We began with a nanobody set against a PqqD family protein from a Myxococcales bacterium. Its CDR3 loop lay where the target's strands met its helices, with CDR2 alongside on the strands and neighbouring loops.

Here is the target: MSQINLPQRSQMASFERFDGEMIVVKSDEAVMRVLNPVGAFIFERLDGRMNLNDLVQAITETFAVSPEVATADLERFIEDLSRRGLLAADRV

And here is the starting design: EVQLVESGGGLVQAGGFLRLSCELRGSTSSTNGVAWFRQAPGKEREFVAGMSVNPFYAEFVKGRFTISRDNAKSTVYLQMSSLKPEDTAIYFCARSDSLIFDVGPESFDYWGRGTQVTVSS

Here is the predicted structure of the unmutated complex.
């Protein structure tokens, strides 16, 4: 899957960094979710202005993973966020 | 291959304590999400505690349980104290390869077979 521009975080999601991780709560739900350090790094950068290649490069430079692993993890993560309503659906 | 092996369950009186262990065999990362779930007879499996780096707990725990991990031993612990009869359940260790996890069992890719905890009054 090739996505040049990545989606933006939902404006209904509140988040807070906690010691390398992130707690995310969507205001219309009482469900708390935990992002590990890589997930937190990605989520903070989903501001509607990042493209896939730039974010993959940032991941590989920060976490010592291959571009192939970073791409797969990022794409899976985007799908996971979408299923949980944590991405803006109409801001593209 | 990934395998999770729980131990430490047993029979204990109310107010007592137990420490559950979960050995993470196979390829593992210190940033993988790990969790304890429990399932009482006739009930759905429910989240107890989880961590990747920092622990978090279900509200019913209320400071009675502590999750921790020892990466050198590839082991996850659940220290249980102030046990109540309603804590009686099979306790399962779980691991996620995802970058995000929540209280749902669908967030977890690997499961142990469980260890029985029985709390008598």
């Amino acid at each position: 899957m090739s996505q040049i521009n990545l989606p933006q975080r939902s404006q209904m999601a509140s988040f807070e960094r906690f010691d390398g991780e992130m707690i995310v709560v969507k205001s219309d739900e009482a469900v708390m979710r935990v992002l590990n350090p890589v997930g937190a790094f990605i989520f903070e950068r989903l501001d509607g202005r990042m493209n896939l290649n730039d974010l993959v490069q940032a991941i590989t430079e920060t976490f010592a993973v291959s571009p192939e692993v970073a791409t797969a993890d990022l794409e899976r993560f985007i799908e996971d966020l979408s299923r949980r309503g944590l991405l803006a659906a109409d801001r593209v | 291959e990934v395998q999770l092996v729980e131990s430490g369950g047993g029979l204990v009186q109310a107010g007592g304590f137990l420490r559950l262990s979960c050995e993470l065999r196979g390829s593992t990362s210190s940033t993988n999400g790990v969790a304890w779930f429990r399932q009482a007879p006739g009930k759905e499996r429910e989240f107890v505690a989880g961590m990747s780096v920092n622990p978090f707990y279900a509200e019913f725990v209320k400071g009675r349980f502590t999750i921790s991990r020892d990466n050198a031993k590839s082991t996850v612990y659940l220290q249980m104290s102030s046990l109540k009869p309603e804590d009686t359940a099979i306790y399962f260790c779980a691991r996620s390869d995802s970058l995000i996890f929540d209280v749902g069992p669908e967030s977890f890719d690997y499961w142990g077979r469980g260890t029985q905890v029985t709390v008598s009054s």

The structures and binding effects you will meet come from computation, and none was measured. Numbering runs sequentially along each chain, without an antibody scheme.

In the binder's CDR3, L99 and I100 rested against largely hydrophobic surface around the target's F77, while the backbones of L99 and F101 hydrogen-bonded to those of the target's N36 and V34. In CDR2, residues 52 to 54 gathered around the target's E21. Each variant was built on the best design so far and compared with it.

## Variant 1: S52N and I100M

The binder's S52 hydrogen-bonded to the target's E21, and I100 touched the target's R33, L35, F77, D80 and R84. Put simply, S52N with I100M was predicted to make this binder stick more tightly, and both edits were carried forward.

N52 kept the hydrogen bond and added contact with the target's N36, M100 exchanged the target's R33 for L81, and the binder's F56 reached the target's F18. Flexible methionine may fit deeper against the helix, although either edit could have supplied the gain.

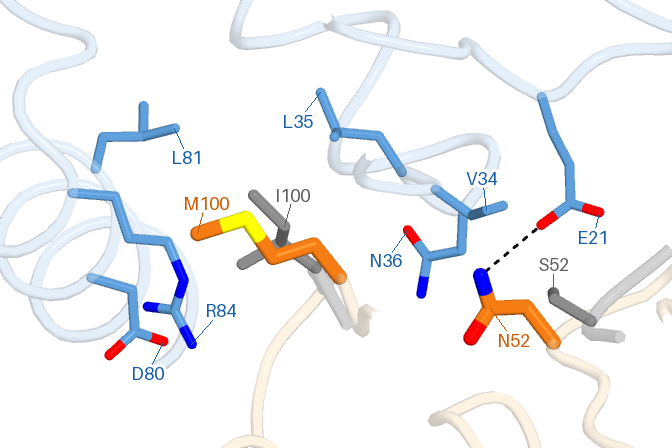
I100M and S52N beside the target's E21, N36 and L81, with old side chains gray, new ones orange and target residues blue. Only one of the repeated predictions is pictured each time, with dashes for its possible hydrogen bonds; the text follows the consensus of the predictions, so the two can differ.

## Variant 2: L99Y and D109G

The binder's L99 lay against the target's N36, V38, G39, D73 and F77, while D109 formed a salt bridge with the target's R76. Carrying L99Y and D109G, the binder was impaired in predicted binding.

Tyrosine added contact with the target's I42 and a hydrogen bond to its D73, but glycine gave up the salt bridge. That loss, or crowding by the ring, may have been responsible.

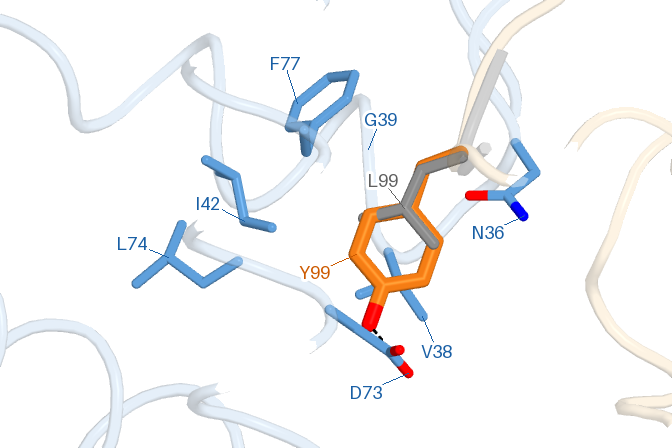
L99Y among the target's V38, I42, D73 and F77.

## Variant 3: N52Y and D102Y

Tyrosines replaced N52, which bonded to the target's E21, and D102, which paired with the target's R33. The computed outcome was strongly negative for binding.

The binder could not be placed reliably, so we had no new contacts to interpret. Exchanging two compact polar partners for bulky rings plausibly disrupted the fit.

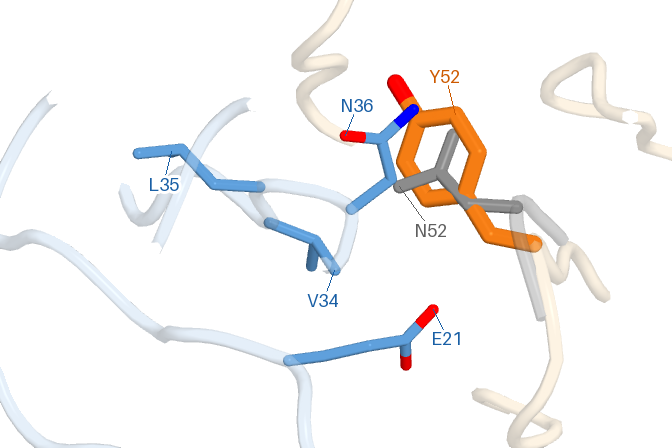
N52Y with the target's E21, V34 and N36.

## Variant 4: S107D

In CDR3, S107 only grazed the target's R84. The S107D variant's predicted affinity decreased.

Aspartate nevertheless formed salt bridges with the target's R83 and R84, while the binder's F56 lost the target's F18. Exposed charge pairs may not repay the cost of shedding water.

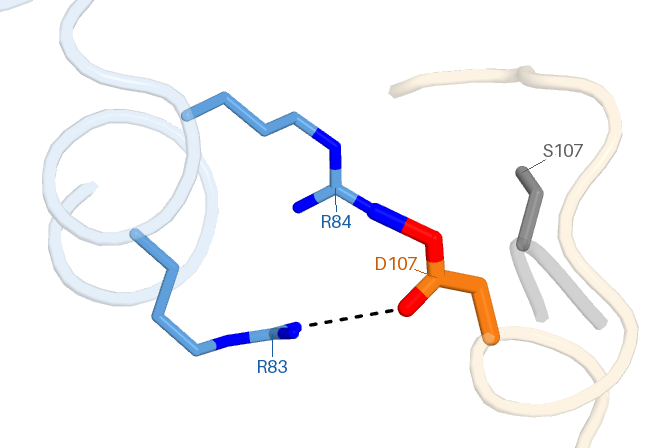
S107D beside the target's R83 and R84.

## Variant 5: S29R

Over in CDR1, S29 had no lasting contact with the target. All told, the S29R variant was modelled to bind more strongly, and the edit was kept.

Arginine reached the target's D73 and formed a salt bridge. Here we can credit a single edit, probably because it brought both the length and the charge to meet that acidic helix residue.

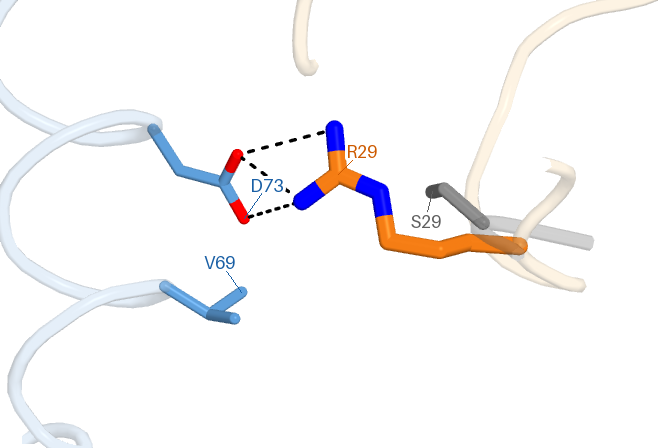
S29R near the target's V69 and D73.

## Variant 6: N54Y and L99Y

In CDR2, N54 touched the target's F18 and hydrogen-bonded to its E21, while L99 sat between the target's helices. There was reason to expect that N54Y with L99Y made binding weaker.

Y54 bonded to the target's D19 but lost the side-chain bond to its E21, and Y99 again reached the target's I42. The added contacts apparently did not make up for what the smaller residues had offered.

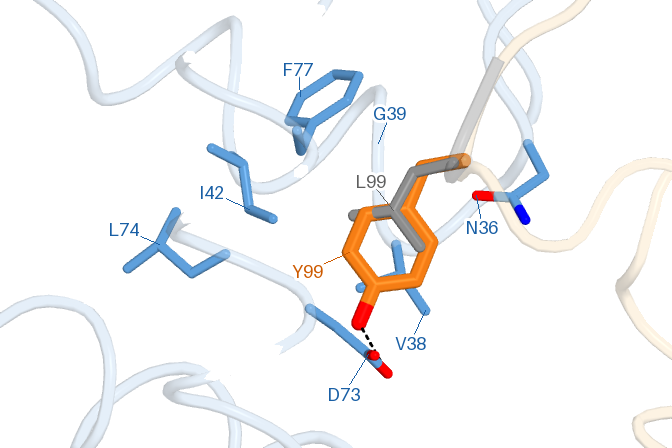
L99Y against the target's N36, I42 and D73.

## Variant 7: S107D

S107D came up again, now with R29 in the binder and S107 still just brushing the target's R84. Put simply, it was predicted to loosen the binder's hold.

This time aspartate paired with the target's R84 alone. In two backgrounds, then, a new salt bridge accompanied a loss, which the contacts do not explain.

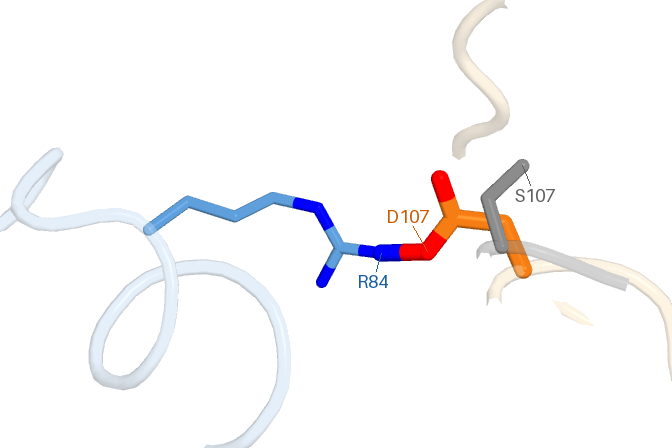
S107D next to the target's R84.

## Variant 8: T31L and S98I

The backbone of T31, in CDR1, bonded to the target's N36, and S98, in CDR3, bonded to the target's D80. Carrying T31L and S98I, the binder was severely impaired in modelled binding.

Both hydrogen bonds disappeared, as did F56's contact with the target's F18. Isoleucine now leaned on the target's D80, probably a poor exchange for a hydroxyl beside a carboxylate.

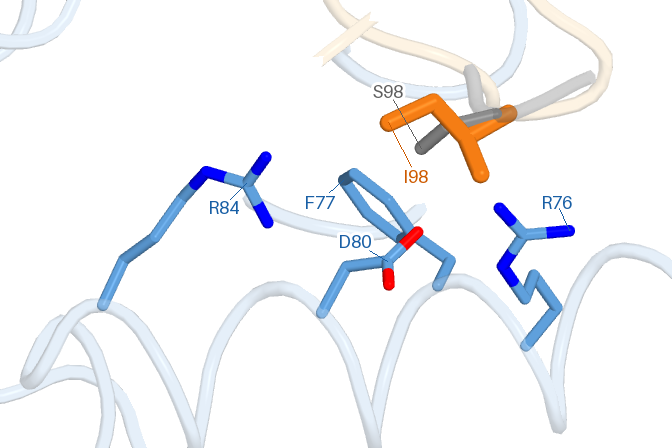
S98I near the target's R76, F77 and D80.

## Variant 9: L99I and F101L

These edits changed the two CDR3 residues that paired with the target's backbone and rested on its N36 and V34. Against the best design so far, the computed outcome was sharply negative.

The backbone bonds survived, and I99 kept leucine's neighbours. However, L101 no longer packed against the target's V34, and F56 left the target's F18. The aromatic ring may provide coverage that leucine cannot.

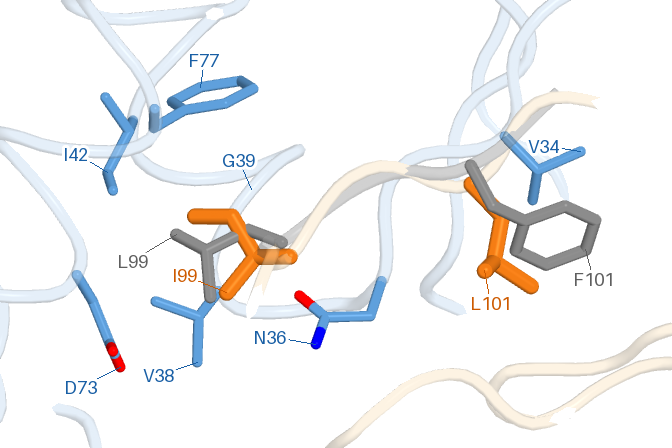
L99I and F101L with the target's V34, N36 and F77.

## Variant 10: D97Y and S98M

In CDR3, D97 made only slight contact with the target's R76, while S98 bonded to the target's D80. With D97Y and S98M, predicted affinity fell steeply.

No dependable bound arrangement emerged. We can only suspect that two larger side chains distorted the loop, or that serine's hydroxyl was missed.

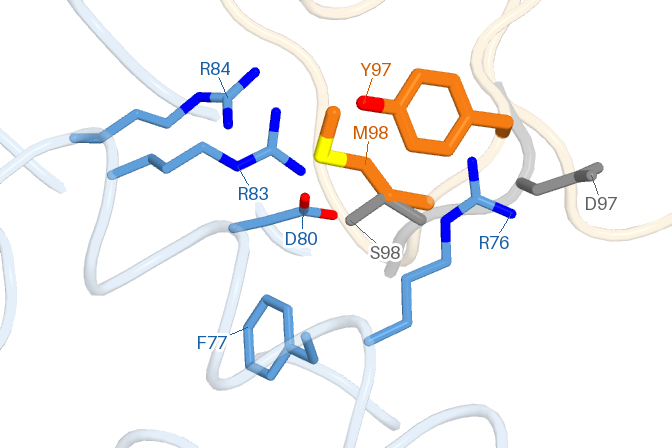
D97Y and S98M with the target's R76, D80 and R84.

## Variant 11: R29T and L99V

R29 paired with the target's D73, which L99 also touched. All told, the variant with R29T and L99V was predicted to bind far more weakly.

Threonine lost the salt bridge, and although valine kept leucine's partners, the binder's V53 and F56 parted from the target's P37 and F18. The missing charge and a looser fit may both have contributed.

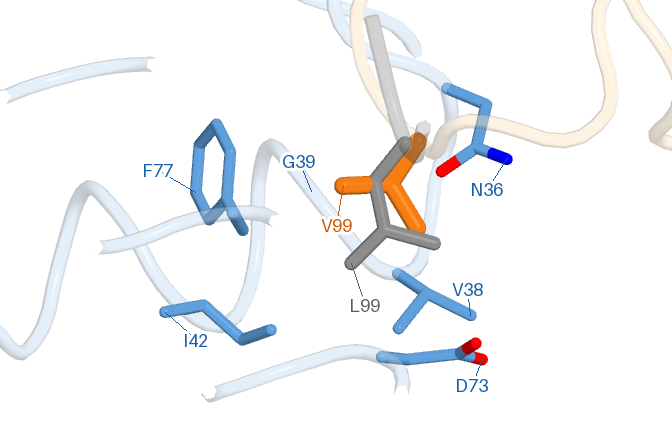
L99V among the target's V38, D73 and F77.

## Variant 12: N54F and F101Q

N54 engaged the target's F18 and E21, and F101 covered the target's V34. There was reason to expect much weaker binding from N54F with F101Q.

F54 lay against the target's D19 and E21 without a side-chain hydrogen bond, Q101 retained only its backbone bond, and F56 lost the target's F18. Polarity seemed mismatched twice, with a greasy ring beside acids and an amide beside valine.

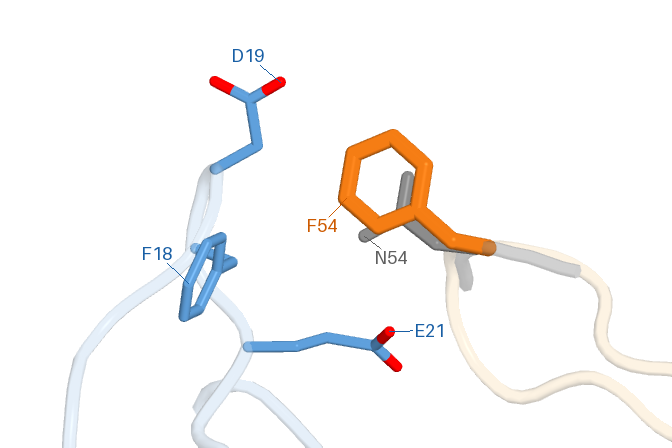
N54F beside the target's F18, D19 and E21.

## Variant 13: N52S and M100I

These edits restored two starting residues. N52 had been contacting the target's E21, V34 and N36, and M100 the patch around the target's L81. Put simply, the reversal was predicted to make the binder stick much less tightly.

Serine scarcely reached its neighbours, isoleucine traded the target's L81 for R33, and F56 lost the target's F18. This supported the value of the longer pair without separating their contributions.

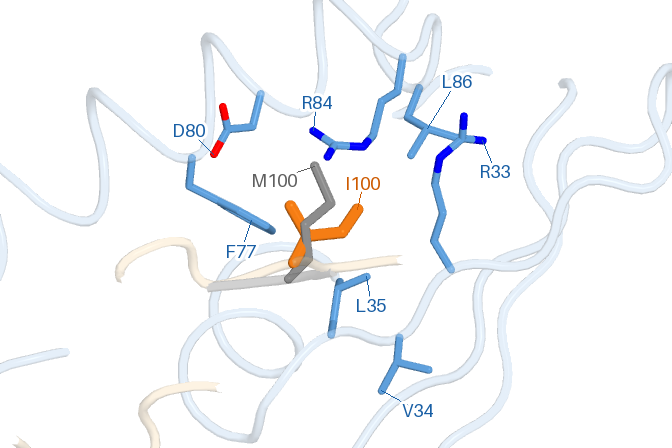
M100I among the target's R33, L35, F77 and R84.

## Variant 14: N54R and L99Y

We return to N54, bonded to the target's E21, and L99, lodged by the target's F77. Carrying N54R and L99Y, the binder lost ground in predicted binding.

Arginine gained a salt bridge to the target's D19 but surrendered the side-chain bond to its E21, and tyrosine made the same additions as before. All three variants containing L99Y had fallen behind, suggesting that the ring fitted poorly, though it was never tried alone.

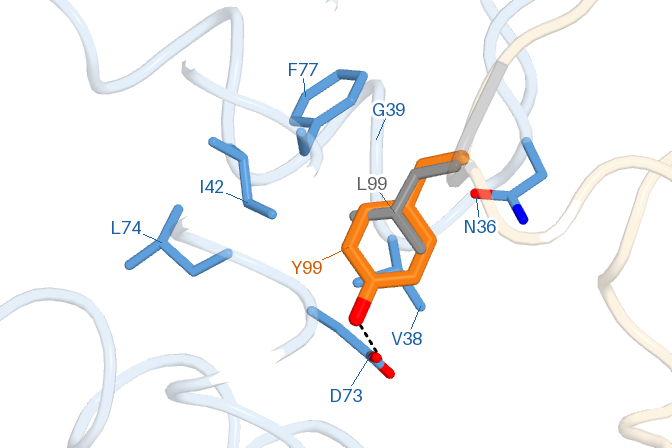
L99Y beside the target's G39, I42 and D73.

## Variant 15: R29P and L99V

R29 held its salt bridge to the target's D73, with L99 packed close by. For R29P with L99V, the computed outcome was negative for binding.

Proline made no lasting contact, and V53 left the target's P37. Meanwhile T31 gained a hydrogen bond to the target's N36 and S98 met the target's R76, perhaps cushioning the loss of charge and the shorter valine.

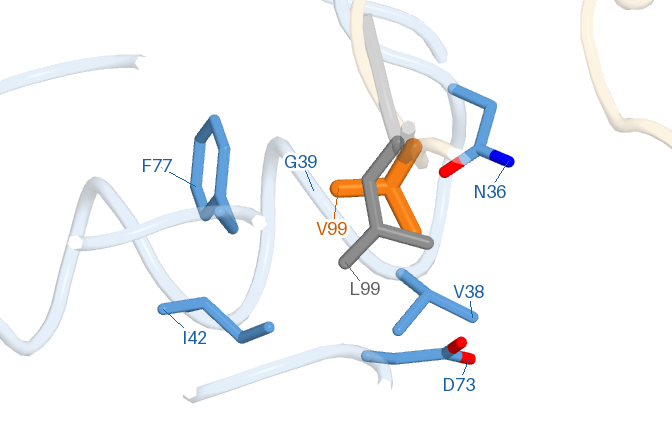
L99V near the target's N36, V38 and F77.

## Variant 16: V53I and V103E

In CDR2, V53 rested on the target's E21 and P37, whereas V103, in CDR3, had no stable partner. With V53I and V103E, predicted affinity increased, and both edits were carried forward.

The contacts offer little explanation, since I53 touched the same residues and E103 made no steady contact. Isoleucine may fill the space better, or glutamate may act indirectly.

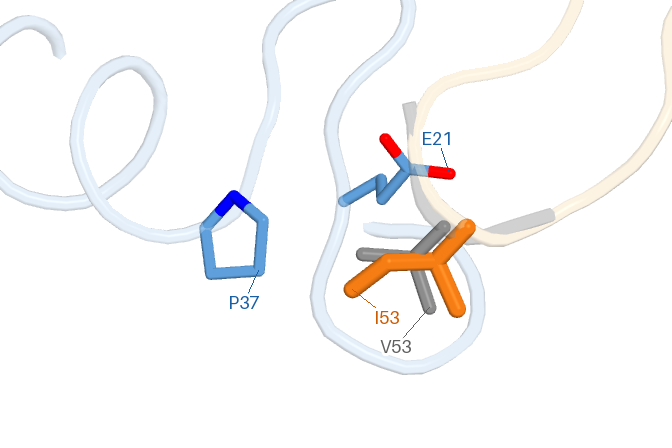
V53I against the target's E21 and P37.

## Variant 17: L99I

Now L99 changed alone, at its site among the target's N36, V38, G39, D73 and F77. All told, the L99I variant was modelled to bind more weakly.

Isoleucine preserved those neighbours and the backbone bond, and S98 even gained contact with the target's R76. Shape is the likely reason, because isoleucine branches closer to the backbone than leucine does.

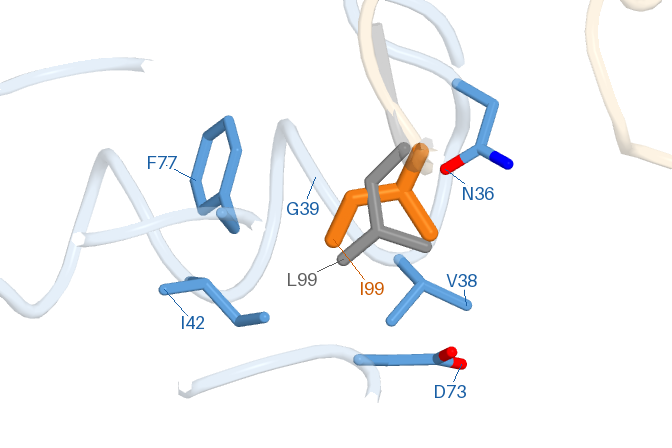
L99I among the target's V38, G39 and F77.

## Variant 18: R29S and L99R

Both R29 and L99 met the target's D73, one through charge and the other through packing. There was reason to expect that R29S with L99R made binding far weaker.

R99 took over the salt bridge, S29 had no lasting contact, and D109 lost its pairing with the target's R76. Moving the charge into a largely hydrophobic site probably compounded the cost of undoing S29R.

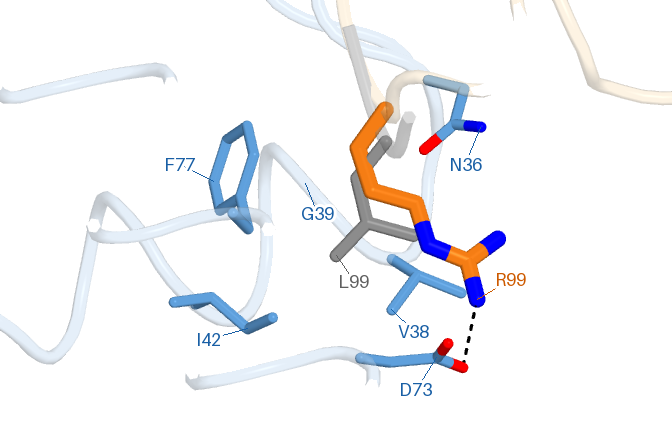
L99R beside the target's V38, D73 and F77.

## Variant 19: T31N and N52D

T31's backbone bonded to the target's N36, and N52 bonded to the target's E21. Put simply, T31N with N52D was predicted to loosen binding greatly.

N31 only skimmed the target's N36, while D52 put a negative charge beside the target's E21. Repulsion in place of a hydrogen bond was a likely contributor.

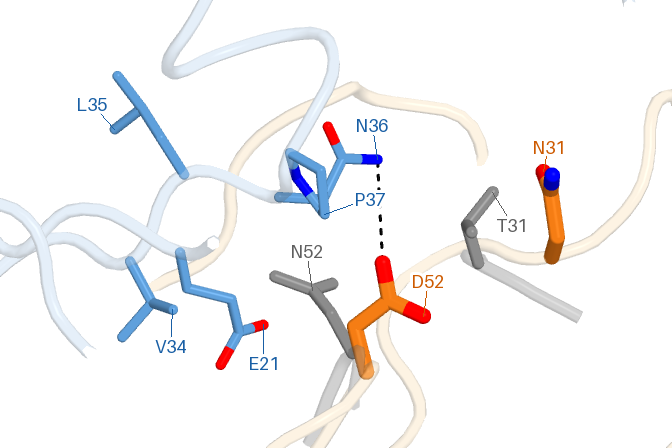
N52D and T31N near the target's E21, N36 and P37.

## What this target wants

The best design overall was variant 16, carrying S29R, S52N, V53I, I100M and V103E. It was predicted to bind far better than the start, with a confidently modelled interface.

Here is its sequence: EVQLVESGGGLVQAGGFLRLSCELRGSTRSTNGVAWFRQAPGKEREFVAGMNINPFYAEFVKGRFTISRDNAKSTVYLQMSSLKPEDTAIYFCARSDSLMFDEGPESFDYWGRGTQVTVSS

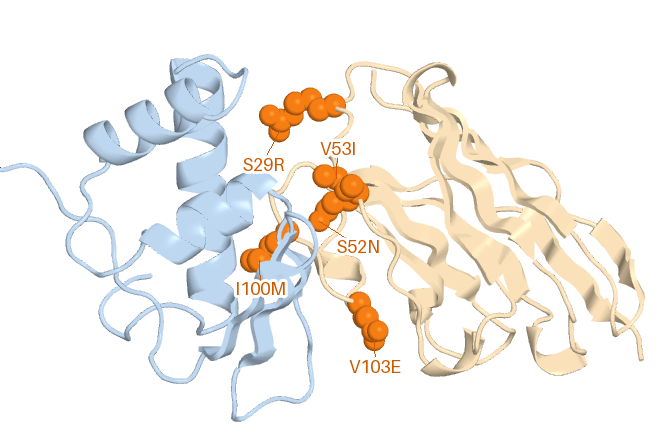
The whole final complex, with the target pale blue, the binder pale orange and side chains that differ from the start as orange spheres.

The predictions favored a hydrophobic CDR3 core, paired by backbone bonds with the target's V34 and N36. That meant leucine at 99, methionine at 100 reaching the target's L81, and phenylalanine at 101 over the target's V34.

Around that core, they favored arginine at 29 for the target's D73, neutral amides at 52 and 54 for its E21, and serine at 98 for its D80. The best design also kept T31, held isoleucine at 53 against the target's P37, and faced target arginines with D102 and D109. Most of these preferences came from paired edits, so they are less certain than the isolated results at 29, 99 and 107.

The predictions argued against replacing leucine at 99, putting aspartate at 52 or 107, and exchanging small polar partners for bulky side chains. On this surface, the shape and placement of a side chain seemed to matter more than adding contacts.